The starting design is a helical minibinder of 93 residues, set against a putative bacterial short-chain dehydrogenase/reductase.

Target: MVGMGPGIGLAVAKRFGREGFRVAALARSSANLEGCRKELAAQGMETHAFVTDAGDPASLAATFAEVRAALGDPSVLVYNAAVLHMATASALDPAQLANDFQVNVTGALASAQQVLPAMRAAQRGTLLFTGGGLALDPFPQFASLAIGKAGIRSLAFSLAKELEADGIHAATVTVCGMVKPGTRYDPDLIAEEYWKLHTQPAGSWEREMVFR

Starting binder: GKKRKLTKEELLEVLEKLLDALEADDFDNIDDDLIDEVHDFADESGGDFKPIFLAVFDLFVAYKDGDLDRDEAIDILKQVIEYVEDNEDLEDQ

Folding the sequences together gives this model.
Amino acid sequence: MVGMGPGIGLAVAKRFGREGFRVAALARSSANLEGCRKELAAQGMETHAFVTDAGDPASLAATFAEVRAALGDPSVLVYNAAVLHMATASALDPAQLANDFQVNVTGALASAQQVLPAMRAAQRGTLLFTGGGLALDPFPQFASLAIGKAGIRSLAFSLAKELEADGIHAATVTVCGMVKPGTRYDPDLIAEEYWKLHTQPAGSWEREMVFR
Amino acid sequence: GKKRKLTKEELLEVLEKLLDALEADDFDNIDDDLIDEVHDFADESGGDFKPIFLAVFDLFVAYKDGDLDRDEAIDILKQVIEYVEDNEDLEDQ
Repeated sequence: MVGMGPGIGLAVAKRFGREGFRVAALARSSANLEGCRKELAAQGMETHAFVTDAGDPASLAATFAEVRAALGDPSVLVYNAAVLHMATASALDPAQLANDFQVNVTGALASAQQVLPAMRAAQRGTLLFTGGGLALDPFPQFASLAIGKAGIRSLAFSLAKELEADGIHAATVTVCGMVKPGTRYDPDLIAEEYWKLHTQPAGSWEREMVFR
Repeated sequence: GKKRKLTKEELLEVLEKLLDALEADDFDNIDDDLIDEVHDFADESGGDFKPIFLAVFDLFVAYKDGDLDRDEAIDILKQVIEYVEDNEDLEDQ
């Protein structure tokens, strides 16, 4: 899990951990990461926490090497990291866009590249990318994030087409809802979409699941 | 129900309720009926209103995953509200 946090990230990790997956939790915030690790451990789930910067490919590469040393090759990648800065496209600093893009899109690509060699060798793997509706219908004041959501969706579709012959399922979960426990938008219900995608049989793989 | 047009006043009312909850540090105790109302409006909305709801969803996803702190989320939501208030030509199609 890249972009572990107490919302969707934690819910997805719990969903897979309930099925016996060991969880490698990657995030920038050590405080949020430790909170999530403790909650997973309290439910009897084996969790290993790694501080990394998803916007830095060298940091990701080093962290994935640590993950492989501690846990072996990942069979599932979930990329949930994002950054949000408010500006219209005409006012957005190009350097800010470039920095945001490193987390919103490039980090997803770099993370996928770290797990693909072993997944190709096994002819099995799952890549899941957290998306959003701004990919399809952007809000002008969130230009940078909307570009990122469009980029992640395009990346997921490109990987899905490339990797199907390798037995690797790539998909995006387009989240169109607020995350609030105890409602129909409970993060645990959102996480079920990630599990459904993972368990789809070959030949029935969907490339996008929209949660509304 | 059939899709209906939302008014700018209805959009602002919902956004203001969400802002009030953030400012009170009471988001986890927000009435479930408000959460359902926001999503019902988003499902019924189109035109200029739909991307505003999608933006609000991504804002709260980021907040709940710890990518934004509460003060950052408040500031961003205030700016969304200002955008809606200042833009006379917004339409829900």

The binder's third helix runs across the site, from target F139 past C176 and M178 to the glycine-rich loop around G7. Its second helix lies against the target loop from M178 to Y185, and its fourth covers target L84, M86, F139 and F142. All the structures and binding effects described here come from computation, and however reasonable they look, none has been measured.

Each step applies swaps to the binder and compares the result with the incumbent, the best design so far. Swaps are carried forward only when they produce a new incumbent.

Problem: Binder A55 rests against target F139 and F142, while binder D65 hydrogen-bonds to target N80 and the backbone of G7, I8 and G9. What does A55V/D65L do?

Solution: Predicted affinity falls sharply. V55 adds contact with target L134, but L65 retains only a contact with N80. A greasy side chain facing backbone amides is probably costly, and valine may also crowd its site.

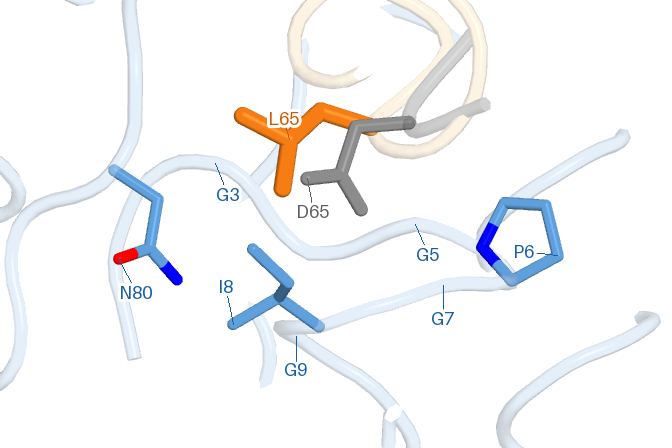
D65L beside target G7, I8, G9 and N80, with the old side chain gray, the new one orange and target residues blue. These views use one predicted model apiece and draw its polar contacts as dashes; the text goes by what most predictions agree on, which may be fewer bonds.

Problem: Binder K50 sits near the like-charged target R212, and binder F60 leans on target M178. How does K50R/F60V fare?

Solution: Computed binding hardly moves. Arginine preserves the charge clash and valine still reaches M178, so an aromatic ring seems dispensable at 60.

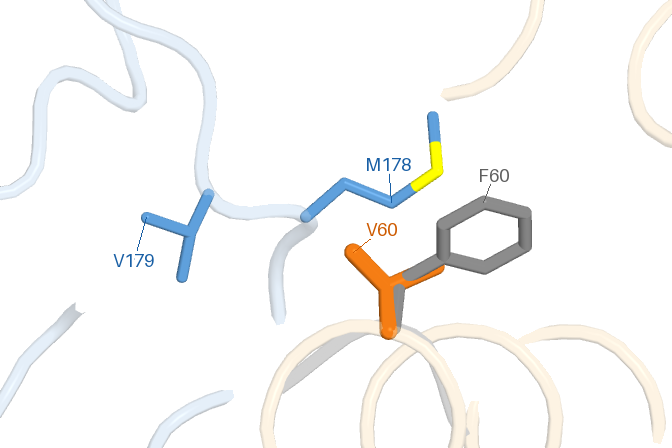
F60V next to target M178 and V179.

Problem: Binder D32 forms a salt bridge with target K180 and touches T183, and binder A55 meets target F139 and F142. What follows from D32N/A55G?

Solution: The modelled interface improves, and this design becomes the incumbent. N32 hydrogen-bonds to target K180 and the backbone of P181, while G55 only grazes its neighbours. The amide may suit this loop better, or removing a methyl group may let the helix settle; either swap could be responsible.

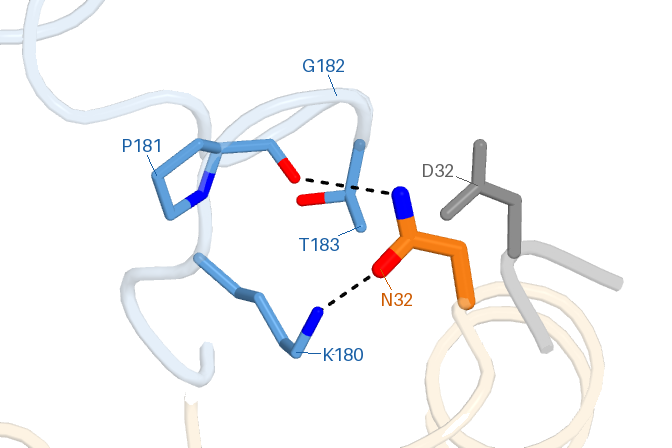
D32N with target K180, P181 and T183.

Problem: Binder F27 now lies against target K180, and binder G66 brushes target P6 and N32. Does F27V/G66N change anything?

Solution: Predicted affinity stays about level. N66 hydrogen-bonds to the backbone of target N80 and touches A82, but V27 nearly leaves K180 and backbone bonds to G7 and K180 disappear. Gains and losses may cancel.

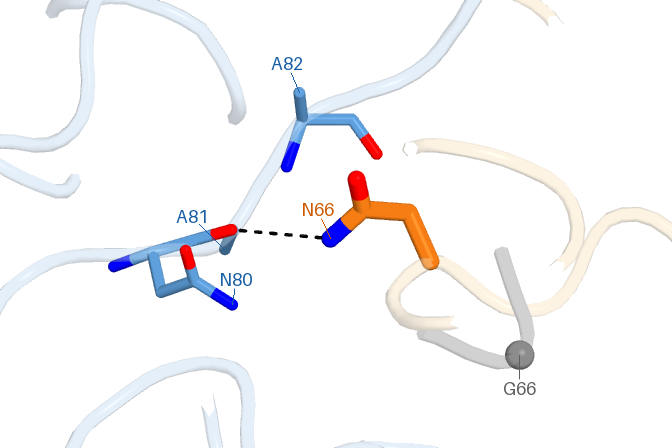
G66N near target N80 and A82, with the old binder laid onto the new pose.

Problem: Binder L54 contacts target G133, D137 and C176, and binder I76 contacts target L84 and F142. What happens with L54V/I76V?

Solution: The design is expected to bind much as before. V54 trades target C176 for L134, and V76 keeps both partners. Each position appears to tolerate a smaller hydrophobic residue.

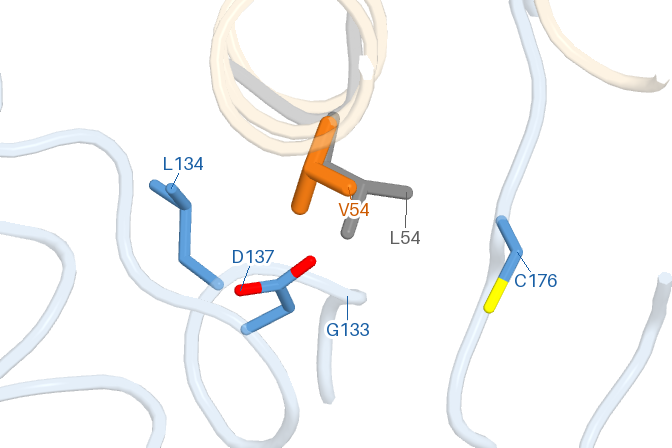
L54V among target G133, L134, D137 and C176.

Problem: Binder F57 covers target C176, G177 and M178, and binder L59 touches target L84. What is the effect of F57I/L59N?

Solution: Computed binding goes down. I57 reaches the same residues, while N59 largely withdraws from L84. A flat ring may cover the exposed backbone at target G177 better than a branched chain, though the swap at 59 could contribute.

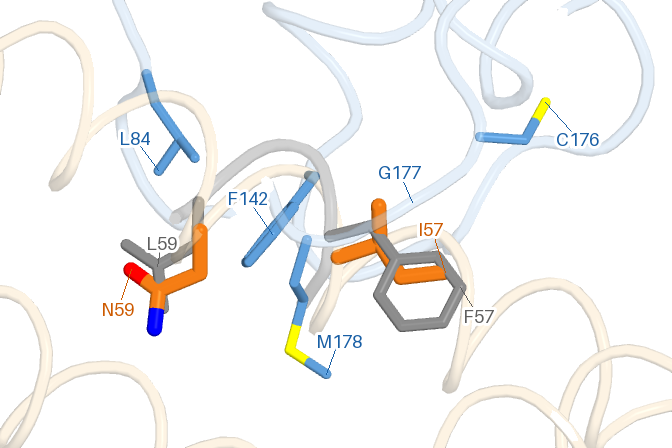
F57I and L59N with target L84, C176, G177 and M178.

Problem: Binder I52 touches target F139, and binder F57 spans target C176 to M178. Where does I52Y/F57Q lead?

Solution: Predicted affinity is much lower. Y52 still meets F139, but Q57 loses C176, and binder P51 and L54 each give up a contact. Together with the previous step, this suggests that phenylalanine matters at 57, although the tyrosine's share is unknown.

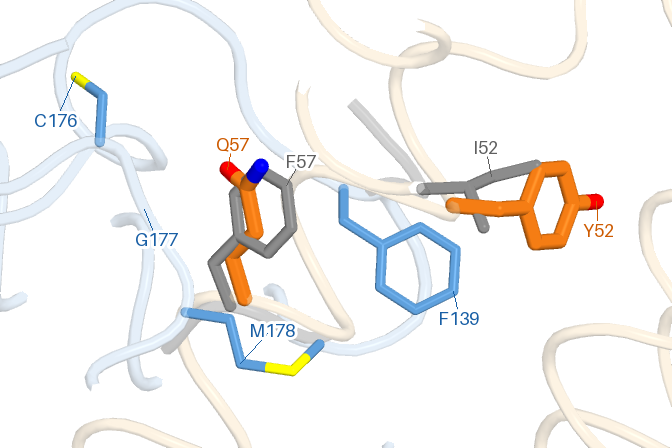
F57Q and I52Y with target F139, C176, G177 and M178.

Problem: Binder V56 only skims target F142 and M178, while binder I76 sits against target L84 and F142. What comes of V56A/I76L?

Solution: This is expected to be a weaker binder. A56 has no lasting target contact, and L76 loses F142. Since valine at 76 kept that contact without penalty, a β-branched shape may fit best; alanine might also loosen the binder's own packing.

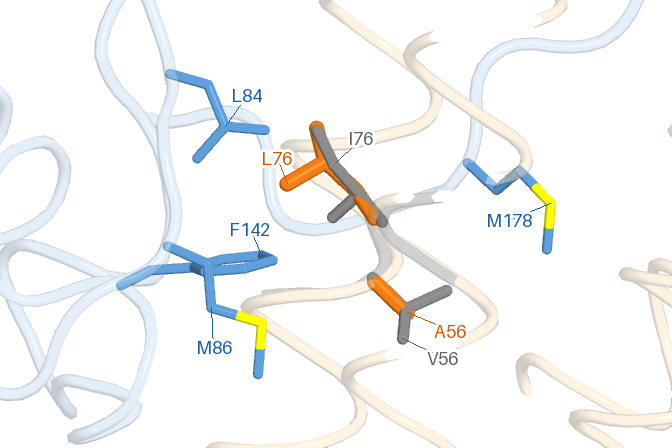
I76L and V56A with target L84, F142 and M178.

Problem: Binder L59 touches target L84, and binder D65 hydrogen-bonds to target N80 and the glycine-rich loop. How does L59E/D65S compare?

Solution: Predicted affinity is essentially unchanged. E59 still reaches L84, while S65 loses the hydrogen bonds and only brushes the loop. The contacts do not readily explain this tolerance. Perhaps a small polar residue can leave the loop hydrated where leucine cannot.

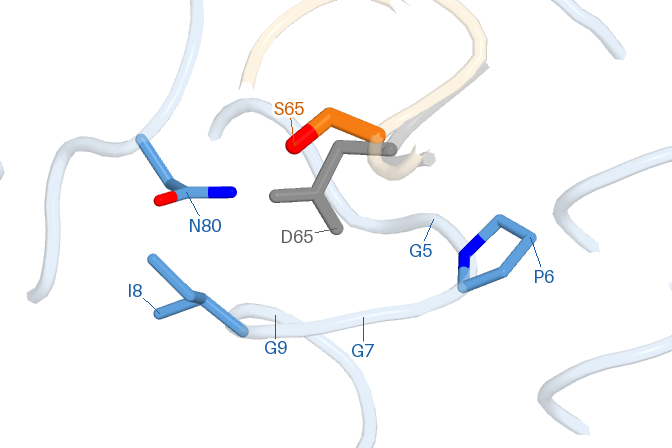
D65S facing target G7, I8, G9 and N80.

Problem: Binder K64 shares a backbone hydrogen bond with target G7, and binder D67 lies just within reach of target N80 and A82. What does K64H/D67N bring?

Solution: The modelled interface is about as good as before. H64 stays against G7 and hydrogen-bonds to the backbone of target V179 instead, while N67 remains peripheral. Neither original charge seems essential.

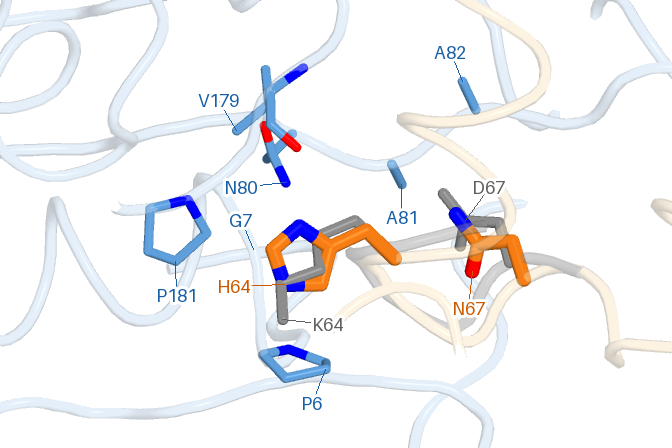
K64H and D67N with target G7, A82 and V179.

Problem: Binder G55 sits lightly over target L134, F139 and F142, and binder D58 touches target L134. What results from G55M/D58V?

Solution: The modelled interface deteriorates severely. M55 presses against those same residues and V58 adds target L145, but binder P51 loses target F139 and binder L59 loses target L84. As with valine, bulk at 55 may push the helix out of place, though losing the aspartate could also matter.

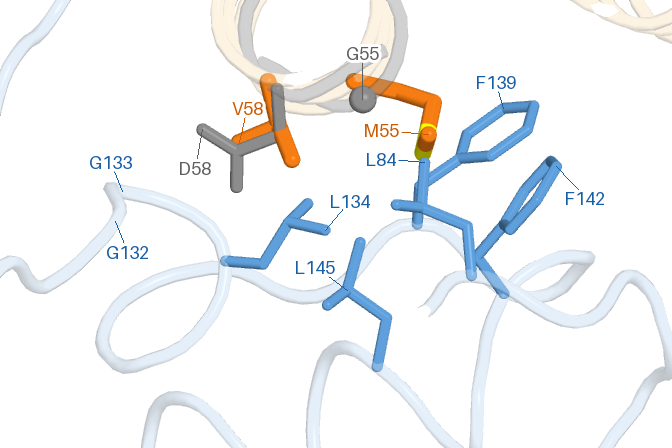
D58V and G55M with target L134, F139, F142 and L145.

Problem: Binder A62 makes no lasting target contact, and binder D65 bonds to target G7, I8, G9 and N80. What happens with A62M/D65E?

Solution: Predicted affinity rises, making this the new incumbent. M62 reaches target A82, V83 and L84, and E65 keeps the aspartate's hydrogen bonds while adding the backbone of target G5. Methionine plausibly covers an unused hydrophobic patch, and the longer acid may reach further into the loop.

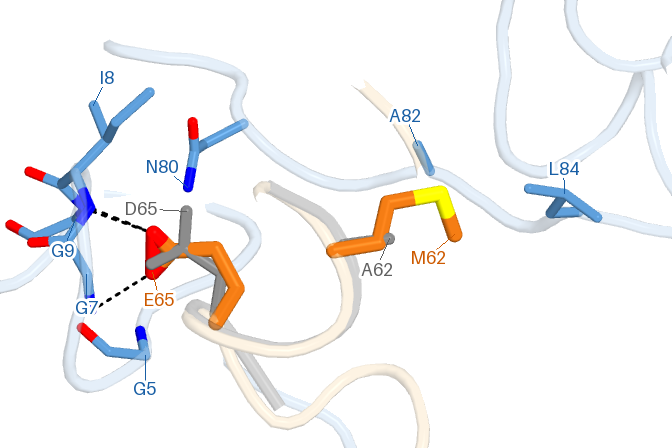
D65E and A62M with target G5, G7, I8, G9, N80, A82 and L84.

Problem: Binder H39 hydrogen-bonds to the backbone of target M178 and touches Y185, while binder E65 engages the glycine-rich loop. How does H39N/E65D turn out?

Solution: Computed binding holds steady. N39 reproduces the histidine's contacts, and D65 gives up the bond to target G5. Either acid seems adequate, which hints that M62 supplied much of the previous gain.

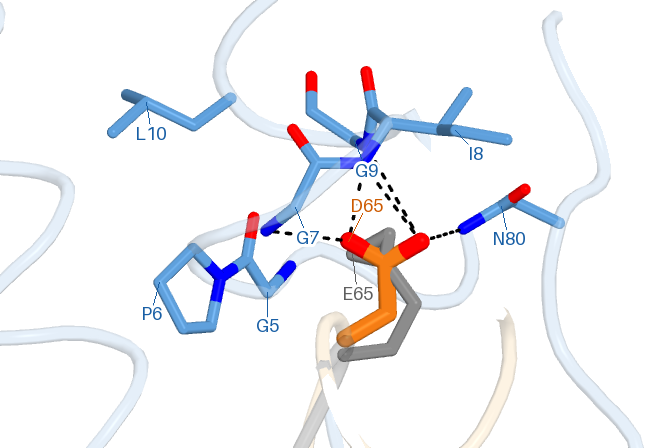
E65D against target G5, G7, I8, G9 and N80.

Problem: Binder L34 has no lasting contact with the target, and binder H39 meets target M178 and Y185. What does L34W/H39N do?

Solution: There is little change in predicted affinity. W34 also stays off the target, and N39 again bonds to the M178 backbone. That bond probably matters more than which side chain supplies it.

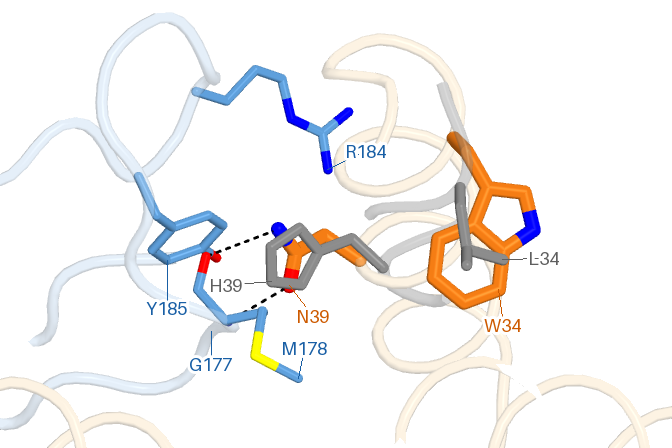
H39N and L34W with target G177, M178 and Y185.

Problem: Binder V61 rests on target V179, and binder Q79 on target M86. What follows from V61N/Q79G?

Solution: Predicted affinity is neither clearly higher nor lower. N61 hydrogen-bonds to the backbone of target G177 and V179, but G79 nearly leaves M86 and binder E65 loses its bond to target N80. The new bonds may simply offset the losses.

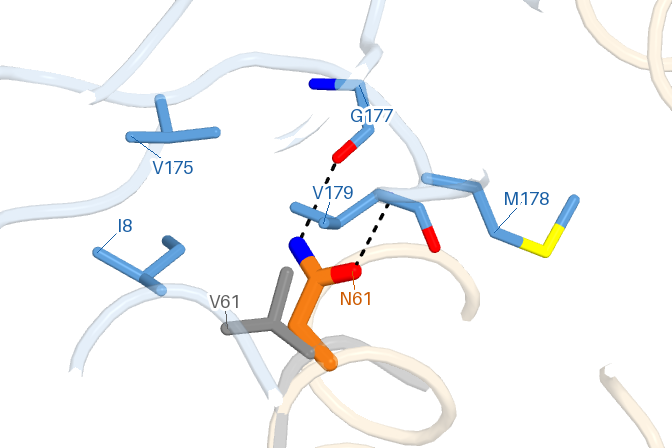
V61N beside target G177 and V179.

Problem: Binder D58 contacts target L134 and L145, and binder E65 hydrogen-bonds to target N80 and the glycine-rich loop. What is the outcome of D58E/E65F?

Solution: Computed binding goes down. E58 keeps its partners, but F65 abandons the loop, touching target N80 and making a backbone bond to target N32. Neighbouring binder K64 also loses target G7. Like leucine, phenylalanine probably suits this polar pocket poorly, though the swap at 58 may share the cost.

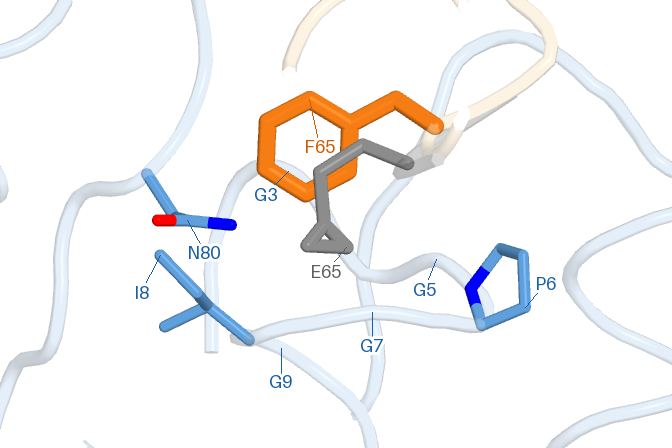
E65F near target G5, G7, I8, G9 and N80.

The best design overall carries D32N/A55G/A62M/D65E. It is expected to be a much stronger binder than the start, and its interface is modelled with confidence.

Final binder: GKKRKLTKEELLEVLEKLLDALEADDFDNIDNDLIDEVHDFADESGGDFKPIFLGVFDLFVMYKEGDLDRDEAIDILKQVIEYVEDNEDLEDQ

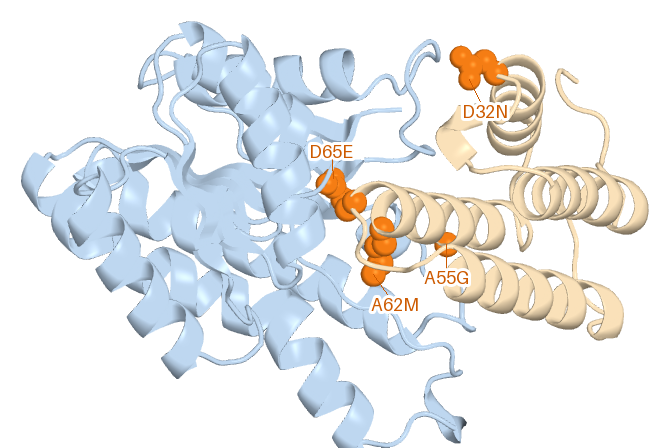
The whole final complex, with the target pale blue, the binder pale orange and the side chains that differ from the start as orange spheres.

The predictions favor a binder whose third helix fits closely along this target. That means phenylalanine at 57 over target C176 to M178, glycine at 55 opposite target F139 and F142, methionine at 62 against target A82 to L84, and an acid at 65 facing the glycine-rich loop, although serine was tolerated there. Around this core, they favor asparagine at 32 for target K180 and P181, histidine or asparagine at 39 for the M178 backbone, and isoleucine or valine at 76 for target F142.

They argue against bulk at binder position 55, large hydrophobic residues at 65, and replacing F57 or D58, with the caution that every swap was tested alongside another. Extra contacts alone do not raise predicted affinity; they seem to help when the helix stays seated and the target's exposed backbone keeps polar company.